The surface this nanobody covers is formed by two helices, the loops that follow them and a stretch near the end of the chain. It offers a mix of hydrophobic side chains, exposed backbone and an acidic side chain, and it belongs to a transposase IS110-like N-terminal domain-containing protein from Pseudomonadota.

Target sequence: MQNVTLIGIDLGKHSFHVHCQDKHGNALLRKKFSRTQLIHFLGSCQAATVVMEACSGAQFMARQIADLGHEPKLIYPQFVRPFVKSNKNDFVDAEAICEAASRPSMRFVKPRRQWPPCIGSGTR

Starting nanobody: QVQLVESGGGLVQAGGSLRLSCAASRSSLGPIRMGWYRQAPGKQRELVADIAYNGRTDYADSVKGRFTIARDNAKNTAYLQMNSLKPEDTAVYYCNARILSGGYQDLWGQGTQVTVSS

Co-folded model of the target and the binder:
């Protein structure tokens, strides 16, 4: 996906709503994915910043995103809420995540570091 | 089911070059991250280089500028070109493949000895 620099992901239970922007903040893509479809989409994307709310499952997803070659960032949900617009479309939260991430003063939750892969016993 | 087929390695004089290859045995794995780790006697295993499915690379500081990792996604194969080899590069080099779709799985090769004599 050309020119995408920022990807906001709204983490649902069974579906993932994605909002992609260029470096100027122009919306380039809005799409709903399953988990498998999301992984394949991100795998085909050039390196970008990928932002999510810090909620259940976000740390595991951030690890996968880093392994796919992207820069994961997490935002506490309370800091996303001021940017949520009306509930008339399914991508409102993903867009709000991108907007929050674009604020100069936004403080991100640090994703957990990846551990080296293991060989044999004593590791994963 | 999935195996890593490693090749390359061996004995080389300081300043020489070697090329390691690692191929995953199946082509339908989805996005995978591939790379090499190395372990010298008495030391912990350390990352040498890895490459994401989208081509983003990461290198240990000790090999930057001398080693280059590349991949061929159609073949699920990674290559490590090792130039300007030094005695301190002597180690067993282990190929790693991390399958990121489905059940997030790490695969390891059996390891390939690289010995750099001076």
């Amino acid at each position: 996906m050309q020119n995408v620099t920022l990807i906001g992901i709204d983490l649902g239970k069974h579906s993932f709503h994605v909002h992609c922007q260029d470096k100027h903040g122009n919306a380039l893509l809005r799409k709903k994915f399953s988990r498998t479809q999301l992984i394949h989409f991100l795998g085909s994307c050039q390196a970008a910043t990928v932002v999510m709310e810090a909620c259940s499952g976000a740390q595991f997803m951030a690890r996968q995103i880093a392994d796919l070659g992207h820069e994961p960032k997490l935002i506490y949900p309370q800091f996303v809420r001021p940017f949520v617009k009306s509930n008339k479309n399914d991508f409102v939260d993903a867009e709000a995540i991108c907007e929050a991430a674009s604020r100069p003063s936004m403080r991100f939750v640090k994703p957990r570091r990846q551990w080296p892969p293991c060989i044999g016993s004593g590791t994963r | 089911q999935v195996q890593l087929v490693e090749s390359g390695g061996g004995l080389v004089q300081a300043g020489g070059s070697l090329r390691l290859s690692c191929a995953a045995s199946r082509s339908s794995l989805g996005p995978i991250r591939m790379g090499w780790y190395r372990q010298a006697p008495g030391k912990q295993r350390e990352l040498v280089a890895d490459i994401a499915y989208n081509g983003r690379t990461d290198y240990a500081d000790s090999v930057k500028g001398r080693f280059t990792i590349a991949r061929d996604n159609a073949k699920n194969t990674a290559y490590l070109q090792m130039n300007s080899l030094k005695p301190e590069d002597t180690a067993v080099y282990y190929c790693n493949a991390r399958i990121l779709s489905g059940g997030y799985q790490d695969l390891w090769g059996q390891g390939t000895q690289v010995t750099v004599s001076s």

All structures and binding effects described here come from a prediction model, not from experiments. Each step edits the working design, meaning the best one so far. Edits are always to the binder, whose three binding loops are CDR1, CDR2 and CDR3.

Q: Gly30, in the binder's CDR1, only grazes the target's His40. Does G30Q improve recognition of the target?

A: No, predicted recognition is far worse, and the edit is dropped. The model cannot place the variant with confidence, so there are no new contacts to read. Glycine may allow a backbone shape or a close approach that glutamine cannot.

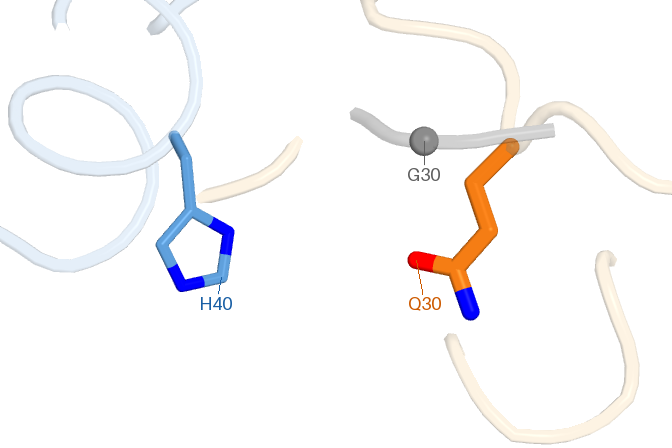
G30Q beside target His40, with the old residue in gray, the new one in orange and the target in blue. Throughout, dashed lines are the polar contacts of just the one model drawn; the text goes by what most predictions agree on, which may be fewer bonds.

Q: Leu100 in CDR3 rests against target Asp67 and Leu68, and its backbone hydrogen bonds to target Gln64. How does the L100M variant bind compared with the working design?

A: It is predicted to bind more tightly, and it becomes the working design. Met100 makes the same contacts, so they do not explain the gain. Perhaps its flexible, unbranched side chain settles more easily against the helix.

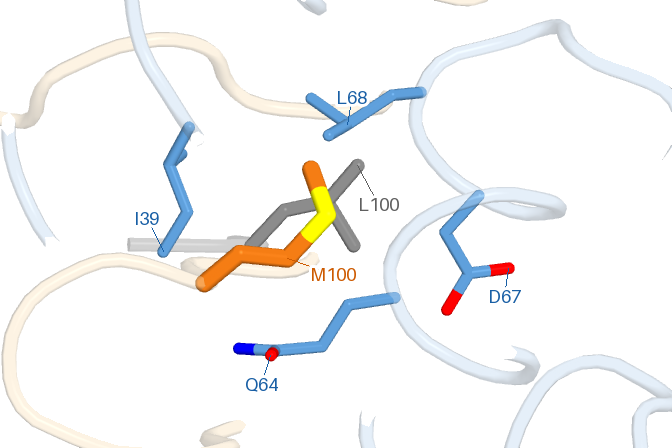
L100M with target Ile39, Gln64, Asp67 and Leu68.

Q: Next door in CDR3, Ser101 has no lasting contact with the target. Does S101E reduce affinity?

A: No, it raises predicted affinity, and the edit is carried forward. Glu101 lies against target Thr36 and His40 and hydrogen bonds to the histidine. The longer side chain probably spans a gap that serine cannot, bringing a good hydrogen bond acceptor to the ring.

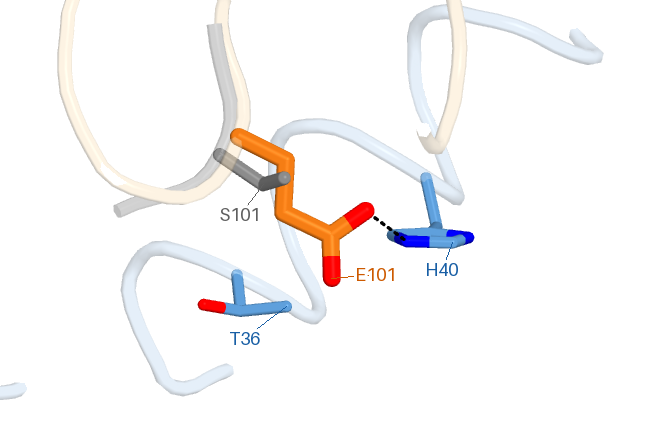
S101E with target Thr36 and His40.

Q: In CDR2, Asn54 hydrogen bonds to the backbone of target Cys45 and Leu68. In CDR3, Asn96 touches target Pro117, Arg98 forms a salt bridge with target Asp67, and Met100 leans on target Asp67 and Leu68. Is the joint effect of N54T, N96M, R98Y and M100S positive, negative or null?

A: Strongly negative in the model, which finds no reliable placement, so none is kept. Removing both the asparagine's amide and the arginine's charge is a plausible cause, but the four edits cannot be separated here.

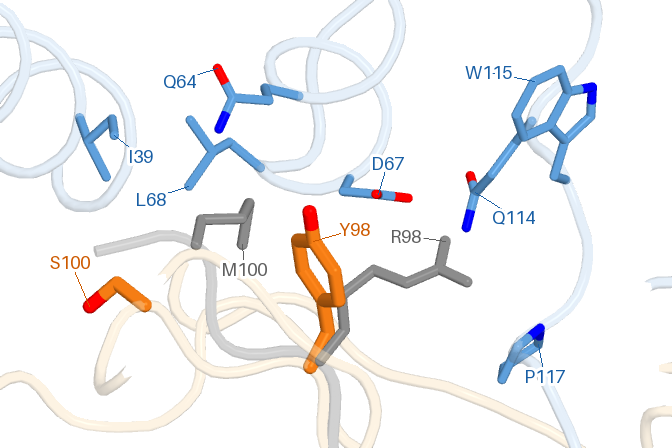
R98Y and M100S, overlaid on the earlier design's pose, near target Asp67, Leu68 and Pro117.

Q: Besides pairing with target Asp67, the binder's Arg98 hydrogen bonds to the backbone of target Trp115 and touches target Pro117. Does R98G alone improve recognition?

A: No, computed recognition worsens sharply, and Arg98 stays. No convincing complex emerges. Glycine gives up both charge and reach and may loosen the loop, which suggests that this arginine is an anchor.

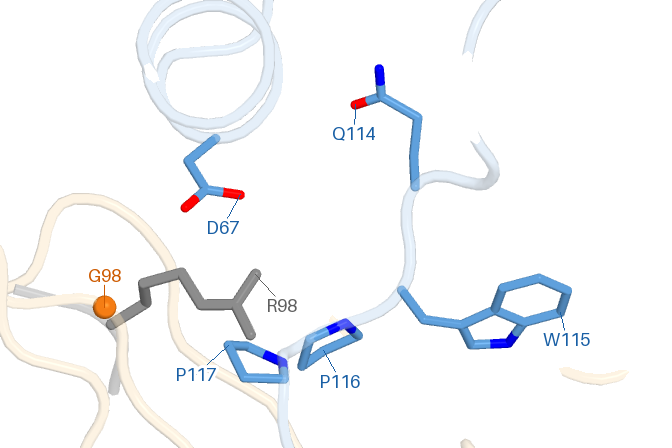
R98G with target Asp67, Trp115 and Pro117.

Q: Arg33 in CDR1 lies against target Asp67 and bonds to its backbone. Tyr104 in CDR3 hydrogen bonds to the same aspartate and touches target Gln64. With the backbone-binding Asn54 and salt-bridging Arg98 also edited, how does the R33N, N54L, R98F and Y104E variant bind?

A: Far more weakly, by prediction, and it is set aside. Its position on the target is uncertain. Taking two positive charges from around Asp67 and adding a negative one is likely unfavorable, though no single edit can be blamed.

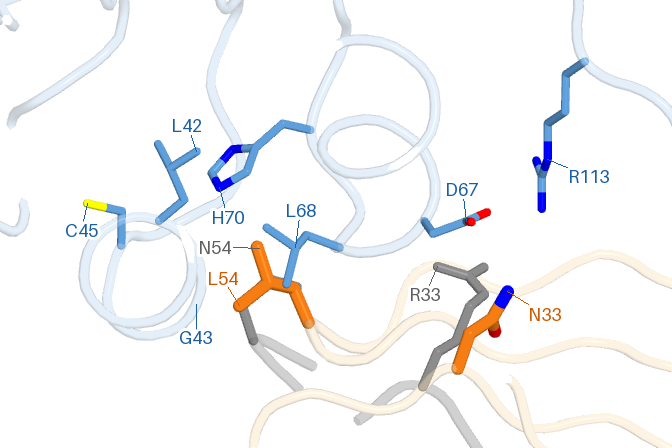
N54L and R33N with target residues including Cys45, Asp67 and Leu68.

Q: Does Y104R, replacing the binder tyrosine that touches target Gln64 and bonds to target Asp67, reduce affinity?

A: No, predicted affinity stays about the same, and the working design keeps its tyrosine. Arg104 gains a salt bridge to Asp67 but sits near the target's positively charged Arg63. Binder Asn96 and Arg98 also lose touch with target Pro117, and the bond to target Trp115 goes. Gains and losses may simply cancel.

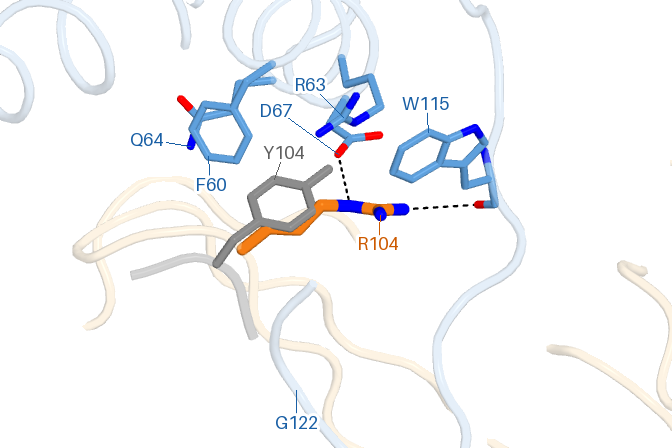
Y104R with target Phe60, Arg63, Gln64 and Asp67.

Q: Arg56 in CDR2 lies over target Gly69 and hydrogen bonds to its backbone. Is the effect of R56S positive, negative or null?

A: Essentially null in the model, so the edit is not adopted. Ser56 keeps both interactions with Gly69. Apparently neither the length nor the positive charge of arginine is required here.

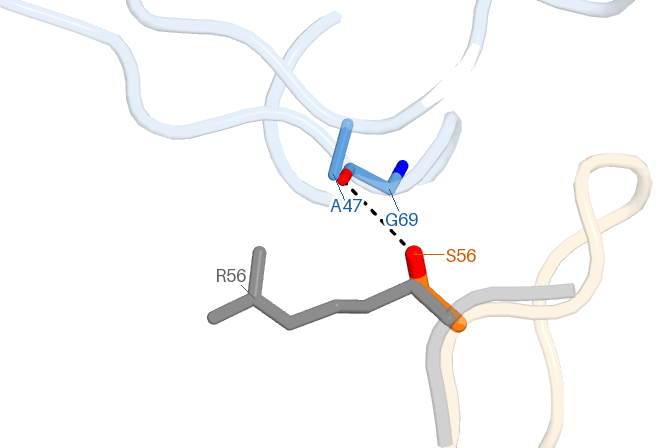
R56S with target Ala47 and Gly69.

Q: In CDR2, Ala52 touches target Leu68 and Tyr53 covers target Gly43. In CDR3, Glu101 bonds to target His40 and Tyr104 to target Asp67. Do A52M, Y53W, E101L and Y104R together improve recognition?

A: No, predicted recognition is much worse, with no dependable binding geometry, and the set is discarded. Y104R is about neutral alone, so suspicion falls on the others. The larger CDR2 residues may crowd the surface, and a leucine side chain cannot hydrogen bond to His40.

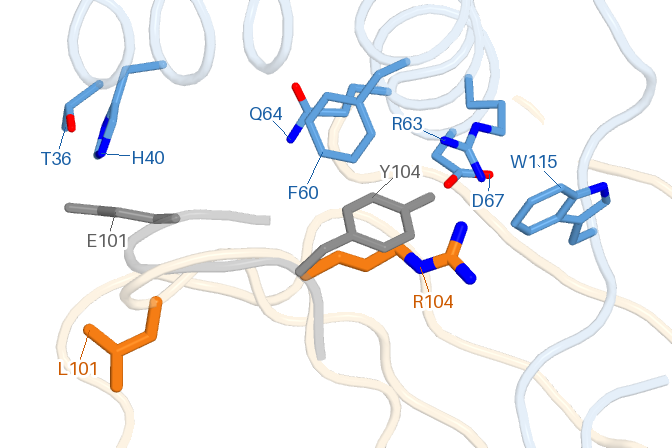
Y104R and E101L, overlaid on the earlier design's pose, near target Thr36, His40, Gln64 and Asp67.

Q: The binder's Asn54 links the backbone of target Cys45 and Leu68 through hydrogen bonds. How does the N54W variant bind compared with the working design?

A: It is predicted to bind far more weakly, so Asn54 remains. Trp54 presses on Cys45 and has only a main-chain hydrogen bond to Leu68. The binder shifts: its Pro31 leaves target Ile39, His40 and Gly43, while its Leu29 and Ile32 come into contact. The bulky ring seems to cost both a polar link and the seating of CDR1.

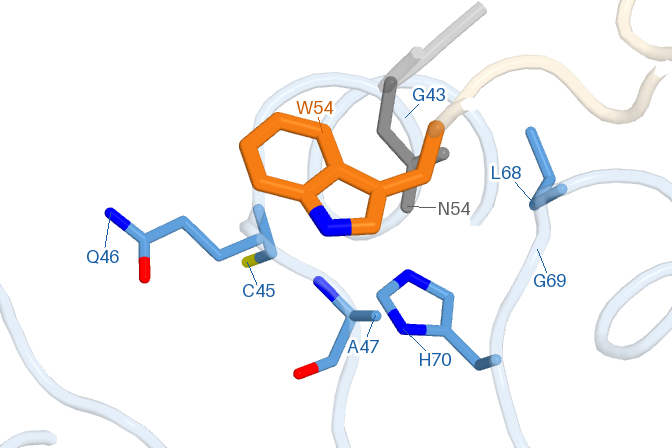
N54W with target Gly43, Cys45, Leu68 and His70.

Q: Does R56E, which reverses the charge of the binder arginine bonded to the backbone of target Gly69, reduce affinity?

A: Yes, computed affinity falls steeply, and the edit is rejected. Glu56 touches target Ala47 and Gly69 without the hydrogen bond, and CDR1 rearranges as in the previous step. Since serine is tolerated, the likely problem is the negative charge, perhaps sitting poorly near backbone carbonyls.

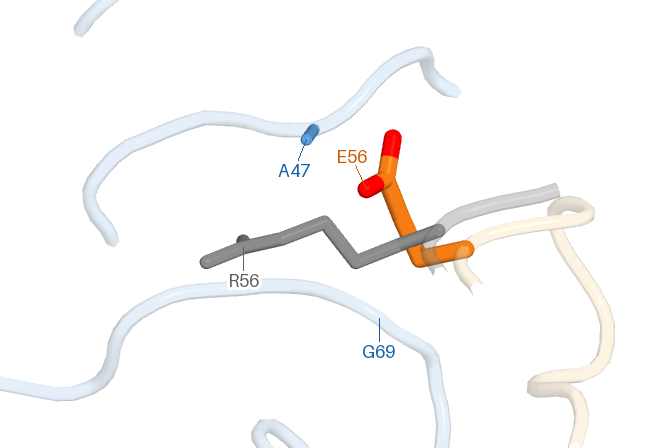
R56E with target Ala47 and Gly69.

Q: N54M puts a flexible, nonpolar side chain where the binder's asparagine bonds to target Cys45 and Leu68. Is its effect positive, negative or null?

A: Negative, by a wide predicted margin, and the working design stands. Met54 touches target Gly43, Leu68, Gly69 and His70 and has a main-chain bond to Leu68, but none to Cys45. Binder Arg33 trades its bond to the backbone of target Asp67 for a salt bridge, while binder Pro31 slips off target His40 and Gly43. Extra packing appears to be a poor substitute for well-aimed hydrogen bonds.

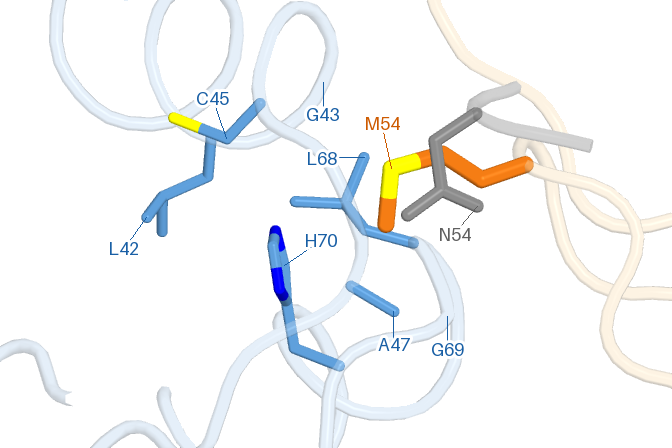
N54M with target Gly43, Cys45, Leu68, Gly69 and His70.

Q: The binder's Glu101 touches target Thr36 and hydrogen bonds to target His40. Does E101G improve recognition?

A: No, modelled recognition worsens, and Glu101 is retained. Glycine, like the original serine, makes no stable contact. That supports the idea that glutamate helps by reaching the target helix.

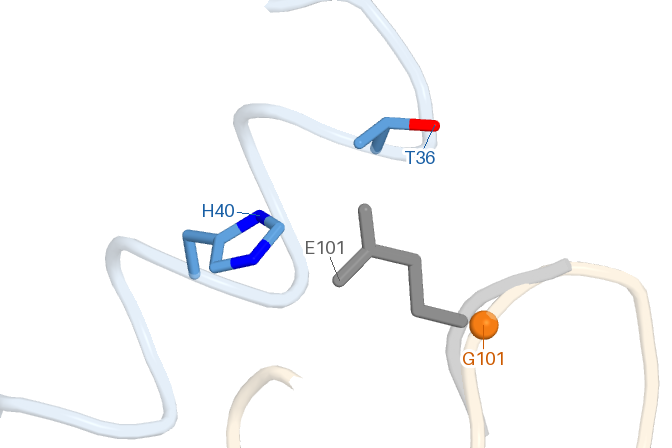
E101G with target Thr36 and His40.

Q: N54S shortens the binder side chain that bonds to target Cys45 and Leu68 while keeping it polar. How does this variant bind?

A: It is expected to bind far more weakly and is not kept. The model settles on no clear arrangement. Polarity alone seems insufficient: asparagine's amide probably has a reach and geometry that serine, methionine and tryptophan all lack.

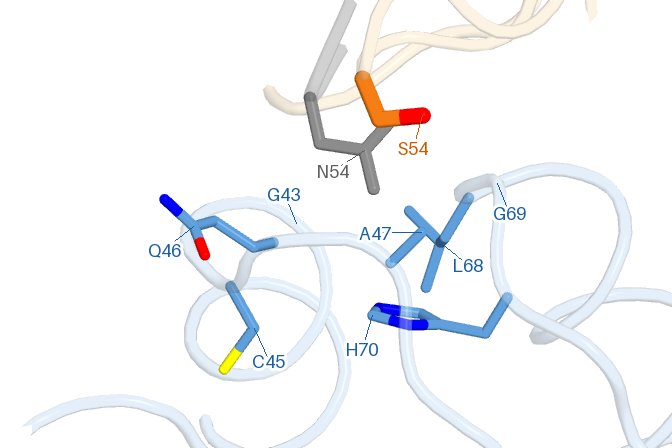
N54S with target Cys45, Leu68 and their neighbors.

Q: Binder Arg33 and Tyr104 both bond to target Asp67, binder Asn54 bonds to the target backbone, and binder Asn96 touches target Pro117. Do R33K, N54F, N96F and Y104H together reduce affinity?

A: Yes, predicted affinity drops greatly, and all four are left behind. Lys33 forms a salt bridge with Asp67, Phe96 touches Pro117 and His104 meets target Phe60. Phe54 spreads across both target loops without bonding to target Cys45, and the binder shifts, displacing its Pro31. This resembles N54W, so losing the asparagine could be enough, although the other edits may contribute.

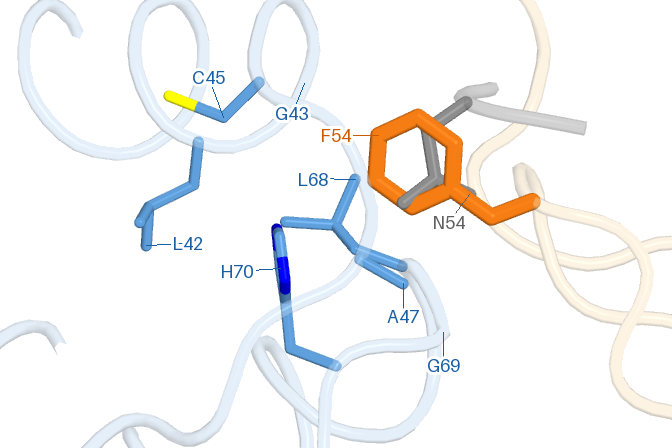
N54F with target Gly43, Cys45, Ala47, Leu68 and His70.

Q: The binder's Gly30 skims target His40, its Tyr53 covers target Gly43, and its Arg98 and Met100 both meet target Asp67. Is the effect of G30E, Y53N, R98P and M100F positive, negative or null?

A: Heavily negative in the prediction, so the working design is unchanged. There is no trustworthy complex to inspect. Positions 30 and 98 have each responded badly to a single edit, and proline removes the salt bridge while constraining the backbone, so several causes are possible.

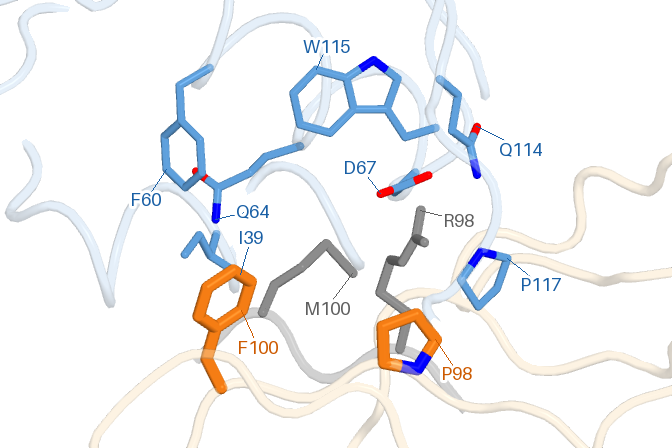
M100F and R98P, overlaid on the earlier design's pose, near target Gln64, Asp67, Trp115 and Pro117.

Q: The binder's Arg56 bonds to target Gly69, its Met100 rests on target Asp67 and Leu68, and its Tyr104 bonds to that aspartate. Gln105 in CDR3 makes no consistent contact. Do R56Q, M100I, Y104R and Q105E improve recognition?

A: Yes, predicted recognition improves, and all four enter the working design. Gln56 touches target Ala47 and Gly69. Ile100 sits against target Gln64, Asp67 and Leu68, its backbone bonding to Gln64. Arg104 forms a salt bridge with Asp67, while Glu105 has no steady partner. Some contacts disappear, including binder Ala52 on Leu68 and binder Arg98's bond to target Trp115.

No one edit can take the credit, and Y104R alone makes little difference. Notably, Gln56 touches the same residues as Glu56 does, which again points to charge as the trouble with R56E.

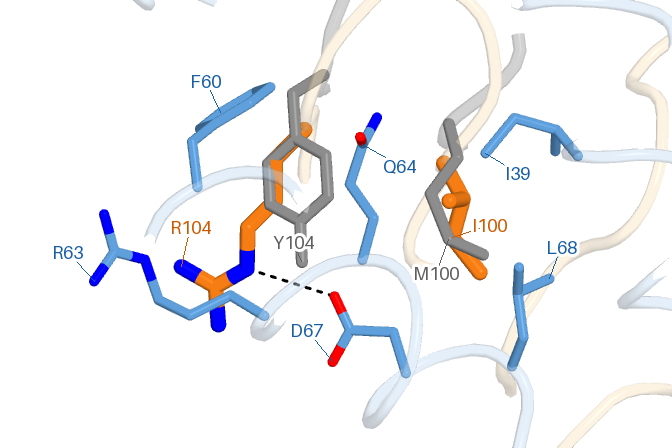
M100I and Y104R with target Arg63, Gln64, Asp67 and Leu68.

Q: The binder's Ile100 now contacts target Gln64, Asp67 and Leu68. How does the I100S variant bind compared with the working design?

A: It is predicted to bind about equally well, so Ile100 stays. Ser100 keeps the backbone bond to Gln64 and still touches Leu68. Binder Arg104 gains contact with target Phe60 and Gln64, while binder Gln56 leaves target Ala47. The arginine may be making up for the smaller side chain.

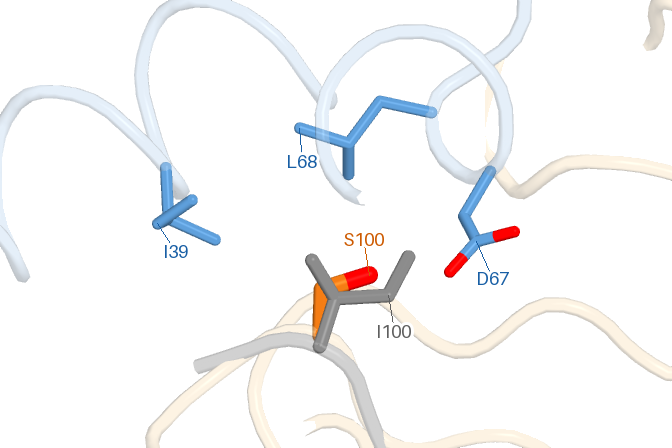
I100S, with the earlier binder overlaid on the new pose, near target Ile39, Asp67 and Leu68.

The best design overall carries R56Q, L100I, S101E, Y104R and Q105E. It is predicted to bind far better than the starting nanobody, and its interface is modelled with confidence.

Final sequence: QVQLVESGGGLVQAGGSLRLSCAASRSSLGPIRMGWYRQAPGKQRELVADIAYNGQTDYADSVKGRFTIARDNAKNTAYLQMNSLKPEDTAVYYCNARIIEGGREDLWGQGTQVTVSS

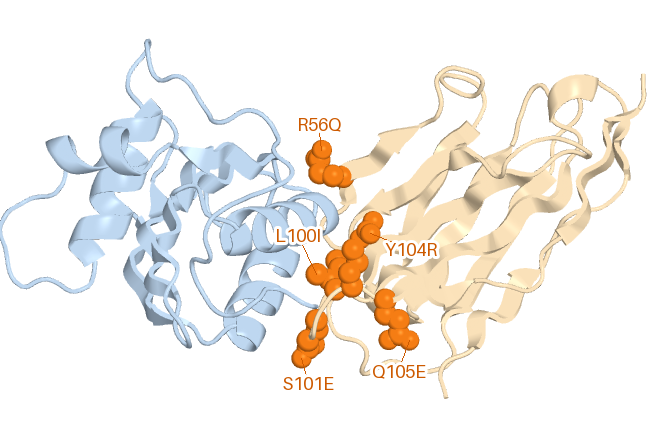
The final complex, with the target in pale blue, the binder in pale orange and side chains that differ from the start as orange spheres.

So what does this target want? The predictions favor a binder that surrounds target Asp67 with arginines: Arg98 and Arg104 form salt bridges, and Arg33 bonds to the nearby backbone. Every variant lacking Arg98 fares far worse, whereas tyrosine serves about as well at 104. They also favor asparagine at binder position 54, bonding to the backbone of target Cys45 and Leu68, and glutamate at 101, reaching target His40. In CDR1, they favor keeping Gly30 and leaving Pro31 seated on target Ile39, His40, Gly43 and Leu68.

Other binder positions allow more freedom. At 100, methionine improves on leucine, and serine roughly matches isoleucine in the final setting. Position 56 accepts arginine or a neutral polar residue. The things to avoid are a negative charge at 56, the loss of Arg98, and trading the hydrogen bonds of Asn54 for a larger side chain, however much more surface it touches.